A binder for this site on an ASCH domain-containing protein from Chloroflexota has to match several kinds of chemistry at once: a helix studded with glutamates, a largely nonpolar helix end with exposed backbone, and loops that mix aromatic and polar side chains.

Target sequence: MELKAEVETFWQDYVDSLPPGQRKTDSYTAWYFGNNPRLANELGGLVTQGTKTATCSLLYEYEEEGESLPEAGQLSIITDYDGHPLCIIETVEVQLLPYNQVPAQFAWEEGEGDRSLEYWRQAHWNYFSPICTALGREASEDMPLVCERFRLVYRRPNK

Starting design, an 82-residue minibinder: MTEEEQKEMYARLIEENLAEMEELIDAHMPEQYFEARLHVFRLETDGQLDKMSLAELKEEYEKVKRNLDILKAYLKRQAAAQ

Backbone model:
């Protein structure tokens, strides 16, 4: 299977769909949400449906990997768990927030469950705590999150 | 060392480190984080190593090695905490 070639083709289809003279950067990353097939496919689907327009990740992961934080204007190809491209998003805003200071509006924008802050807190505590353990860090109410808002810029054309 | 010899070396190092990561995961069943990271590495490298530039191979090796080191540190902490 040529997953890298499929992602590149999907990117090229997007570039070809742009008006003449509106070429974006040739730079993108490709990734999926979550850490298992159900989350990756469900959350990717929410993005293609327009329900999910925000995401967050644990700052500790960026620190351990030595990776730069995302920046507004960056393009991402969202894939399913198996690496097949679903859509392209553009990062619009990046904000560092403690877990306990994520507002209800952001939780609603993440689009998960009943979209309530209460649901968001339970789901994300359960998601981040094992990551903290794996990395030798402590989960805490003030653990730092990289909170991103984004917009959908491309998805597979309908049948 | 020629560029081609360097590419062969990094490709071998990547596969060796991924194999060790997999063995440790199978033997110890650590936090799901590590299995998820291995899955991503396999998506990125399966059938691709001979198609990567030297710069891409070096970068991939550094990522894989870092994650193997994190897994080993985790396992060491778990053993000490028993």

On the target, the acidic helix carries E61, E64 and E65, the nonpolar stretch runs from P130 to L135, and the loops present Y32, N35, Y81 and D82. The binder meets them mainly with its second and third helices. All structures and binding outcomes here come from a model, and none has been measured. Each round edits the baseline, the best design so far.

## Round 1: F34Y

The binder's F34, in helix 2, rests against the target's A134. With tyrosine there, predicted affinity falls. The ring keeps its contact and Y34 adds a hydrogen bond to the A134 backbone, while the binder's E31 loses touch with target T133. The new bond may not repay the cost of pulling a hydroxyl out of water. F34 stays.

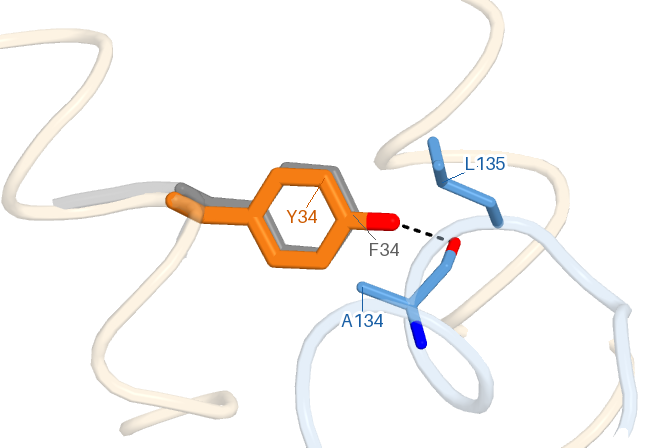
F34Y near the target's A134 and L135, with the old side chain in gray, the new one in orange and target residues in blue. The close-ups each come from a single predicted structure, whose polar contacts are dashed; the text goes by what most predictions agree on, which may be fewer bonds.

## Round 2: I70Y

In helix 3, the binder's I70 leans on target L135. The calculation disfavors tyrosine in its place. Y70 still touches L135 and hydrogen-bonds to the side chain and backbone of target E64. The binder's R66 also reaches that backbone, and its E31 leaves target T133. The added bonds do not explain the decline, though the ring may be too bulky here. I70 is retained.

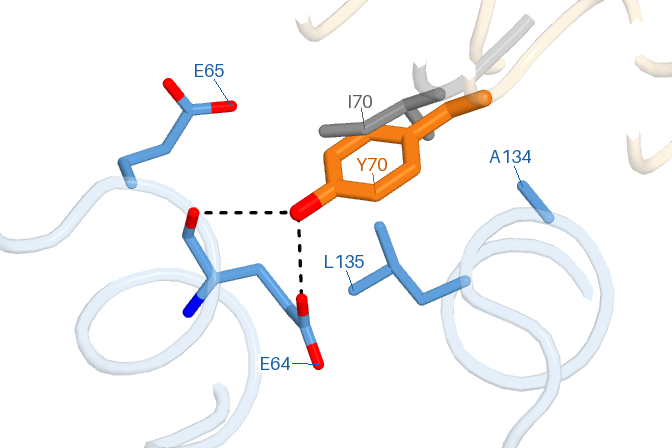
I70Y with the target's E64, E65, A134 and L135.

## Round 3: E56D

The binder's E56, in helix 3, has no lasting contact with the target. Shortening it to aspartate leaves predicted affinity about the same, and the baseline stands. D56 is equally unengaged. Binder E31 again loses target T133, so that loss alone probably does not account for the earlier declines.

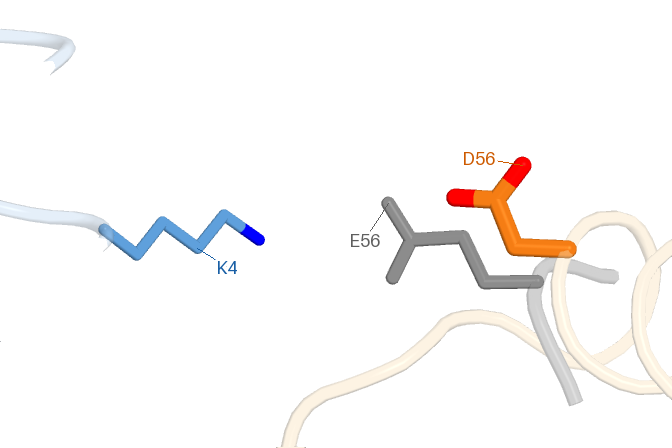
E56D with the target's K4.

## Round 4: F34R

Arginine replaces the binder's phenylalanine against target A134. This design is far less likely to bind, by the model, which cannot place it reliably on the target. Together with F34Y, this suggests that the spot beside the alanine's methyl group prefers a wholly nonpolar partner. The edit is dropped.

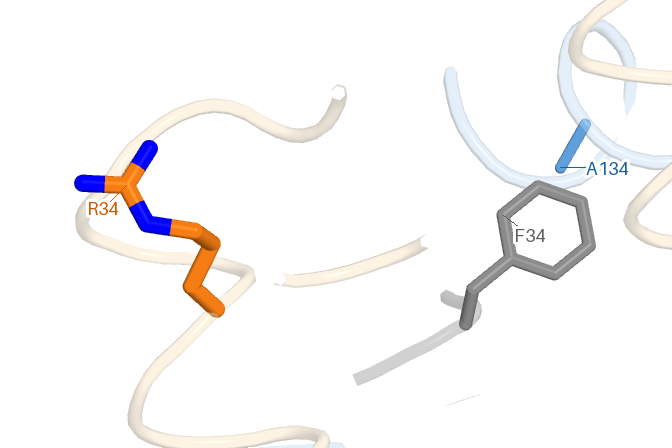
F34R overlaid on the baseline pose, with the target's A134.

## Round 5: A36N

The binder's small A36, in helix 2, touches target N35. Changing it to asparagine raises predicted affinity. The binder's new N36 still meets N35 and now lies against target Y32, hydrogen-bonding to it, while binder Q32 gains a hydrogen bond to the N35 backbone. A short amide seems to suit this polar loop, reaching a partner that alanine cannot. A36N joins the baseline.

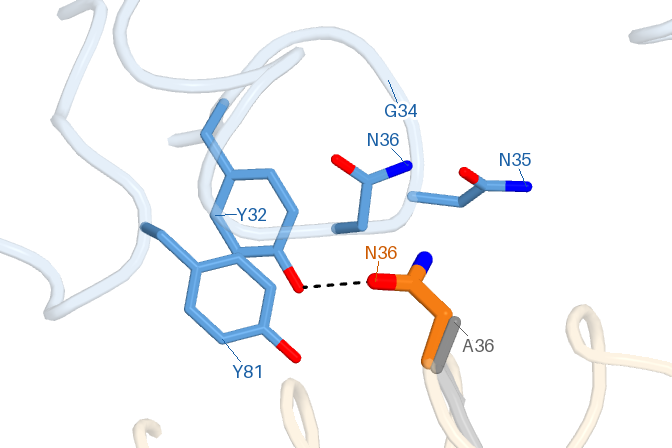
A36N with the target's Y32, G34, N35, N36 and Y81.

## Round 6: H39Y

H39, in the binder's helix 2, sits against target Y32 and Y81 and hydrogen-bonds to the Y81 backbone. Tyrosine at this position is strongly disfavored by the calculation, and no dependable complex emerges. The larger ring probably cannot fit the same space while reproducing the bond made by a histidine ring nitrogen. The baseline keeps H39.

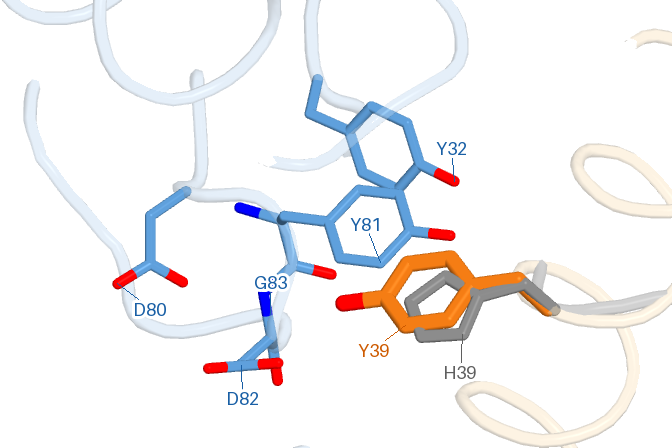
H39Y overlaid on the baseline pose, with the target's Y32, Y81 and D82.

## Round 7: E31D

From a binder loop, E31 lies along target P130, T133 and A134. Aspartate here makes little difference to predicted affinity. The shorter D31 reaches only P130, and binder Q32 loses its bond to the target's N35 backbone. These contacts appear to contribute little, and E31 remains.

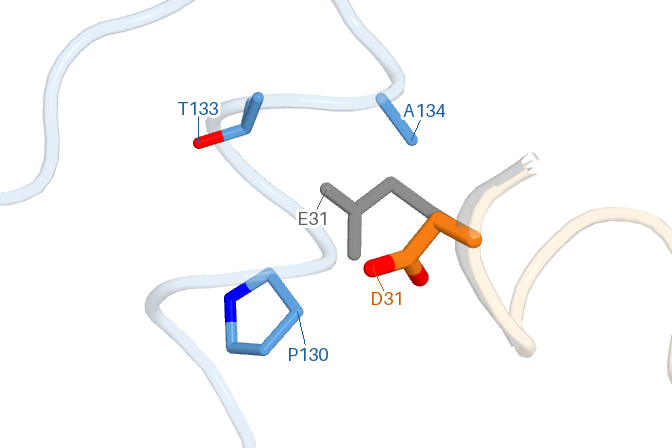
E31D with the target's P130, T133 and A134.

## Round 8: R66Y

In the baseline, R66 of the binder's helix 3 hydrogen-bonds to the backbone of target E64 and lies against E65. With tyrosine substituted, predicted affinity falls sharply, and the model finds no trustworthy placement. A rigid, neutral ring is plausibly a poor substitute for a flexible, positive side chain among glutamates. R66 stays.

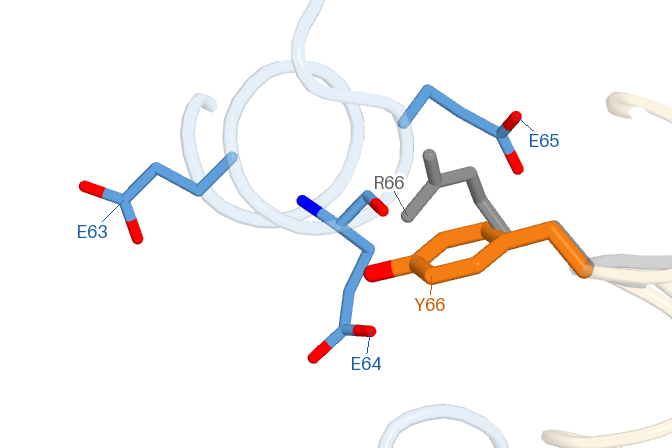
R66Y overlaid on the baseline pose, with the target's E63, E64 and E65.

## Round 9: L43N

The binder's L43, in helix 2, rests on target D82. The asparagine variant is much less likely to bind, by the model, and its position on the target is uncertain. Although D82 is charged, leucine may supply nonpolar bulk against this loop that an amide cannot. Asparagine also tends to weaken helices. The baseline is unchanged.

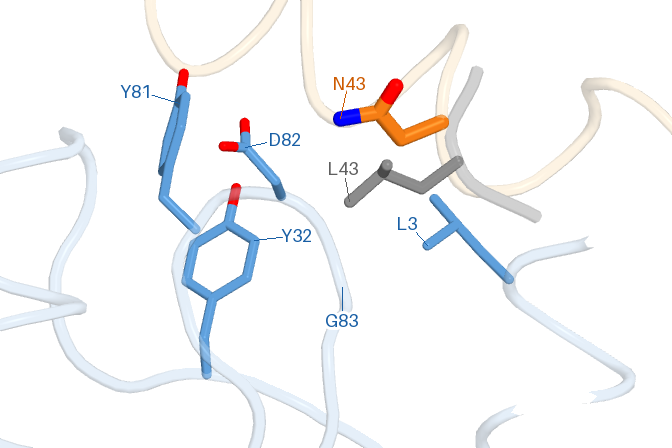
L43N overlaid on the baseline pose, with the target's L3, Y32, Y81 and D82.

## Round 10: N67I

N67, in the binder's helix 3, hydrogen-bonds to target E65. The calculation favors isoleucine here. I67 trades the bond for close contact with E65, and the binder's neighboring R66 gains a salt bridge to target E64. An exposed hydrogen bond competes with water, so covering the glutamate's carbon chain may be worth more; isoleucine also suits a helix better than asparagine. N67I is carried forward.

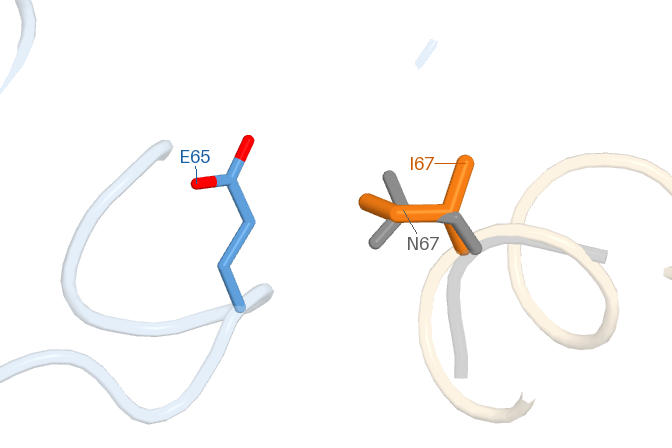
N67I with the target's E65.

## Round 11: I70L

The binder's I70 now touches both E64 and L135 of the target. Swapping it for leucine leaves the design about as likely to bind, by the model. L70 keeps E64 but loses L135. Given the tyrosine result, a medium aliphatic side chain seems to matter more than its exact branching. I70 stays in the baseline.

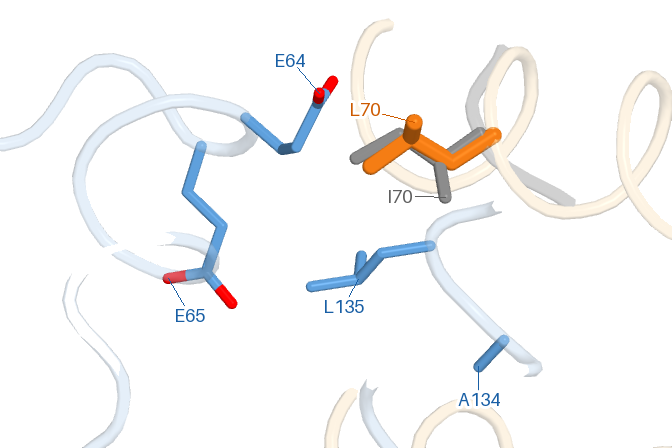
I70L with the target's E64, E65, A134 and L135.

## Round 12: L43I

Isoleucine takes the place of the binder's leucine on target D82. Predicted affinity holds roughly steady. I43 keeps that contact, though the salt bridge from binder R66 to target E64 disappears. Set beside L43N, this supports a preference for nonpolar bulk, with some freedom of shape. L43 is kept.

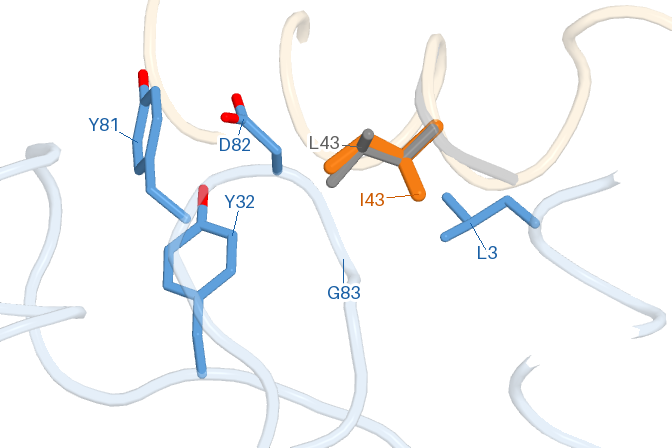
L43I with the target's L3, Y32, Y81 and D82.

## Round 13: Q48L

In a binder loop, Q48 hydrogen-bonds to target E2 and lies against K4. Leucine there brings a large fall in predicted affinity. L48 still touches K4 but cannot bond to E2. Elsewhere, binder Q32 pulls away from target N35, binder N36 no longer lies against target Y32, and binder R66 loses its salt bridge. The glutamine may anchor this charged edge and so help seat the whole binder. The edit is discarded.

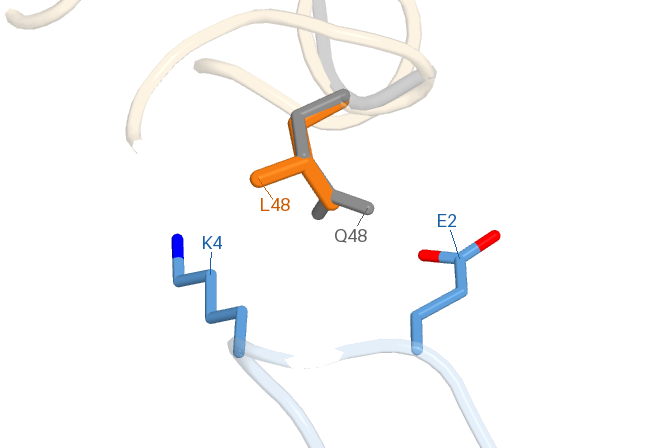
Q48L with the target's E2 and K4.

## Round 14: Y74K

Y74, in the binder's helix 3, covers target T133 and A134. The calculation shows no clear preference when it becomes lysine. K74 touches only A134, and binder R66 again loses its salt bridge. Lysine's carbon chain may do enough of the ring's work. Y74 remains.

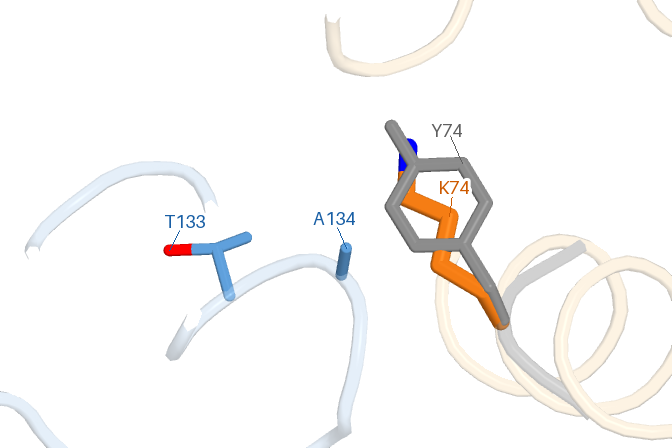
Y74K with the target's T133 and A134.

## Round 15: R66A

The binder's R66 now forms a salt bridge with target E64 and a hydrogen bond to its backbone. Trimmed to alanine, the design is less likely to bind, by the model. A66 makes no lasting contact, and binder I70 loses touch with E64. Since the salt bridge vanishes at little cost in other rounds, arginine's value probably also lies in its reach, backbone bond and overall charge. R66 is retained.

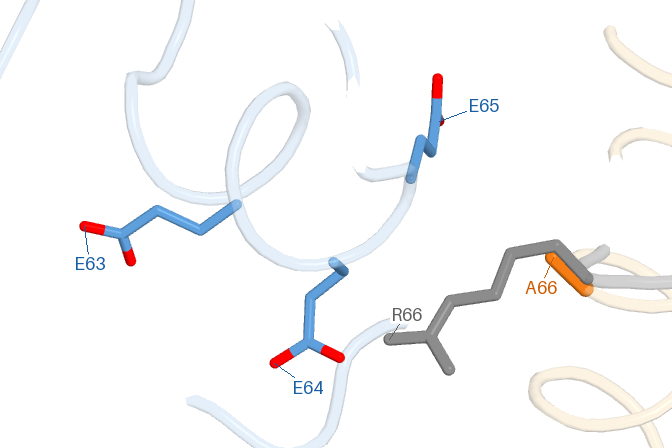
R66A with the target's E63, E64 and E65.

## What the target wants

The best design carries A36N/N67I. The calculation strongly favors it over the start and places it on the target with confidence.

Final sequence: MTEEEQKEMYARLIEENLAEMEELIDAHMPEQYFENRLHVFRLETDGQLDKMSLAELKEEYEKVKRILDILKAYLKRQAAAQ

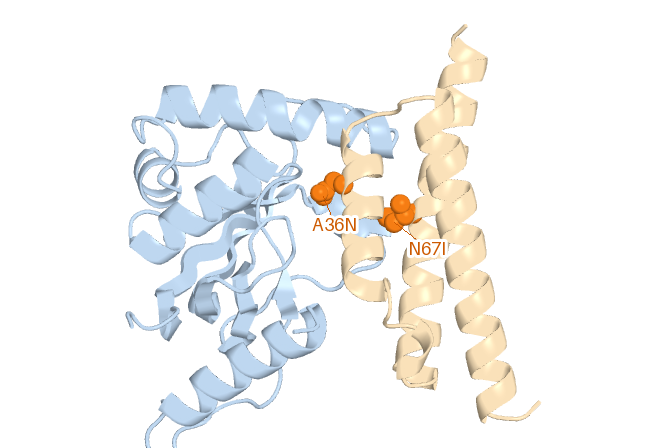
The final complex, with the target in pale blue, the binder in pale orange and the side chains that differ from the start as orange spheres.

At the target's Y32, N35, Y81 and D82, the predictions favor a short amide at binder position 36, histidine at 39, and leucine or isoleucine at 43. Along the acidic helix, they favor arginine at binder position 66, isoleucine at 67, and isoleucine or leucine at 70. Phenylalanine is preferred at 34, against target A134, and a hydrogen-bonding glutamine at 48, beside target E2.

The binder's Y33, R37, V40, K51 and R77 also contact the target in the final model, but their importance is untested. Binder positions 31, 56 and 74 tolerate the substitutions tried.

The predictions argue against added polarity at binder positions 34 and 43, tyrosine at 39, 66 or 70, alanine at 66, and leucine at 48. They do not reliably reward extra hydrogen bonds, and appear to favor side chains whose size and polarity both match the patch they face.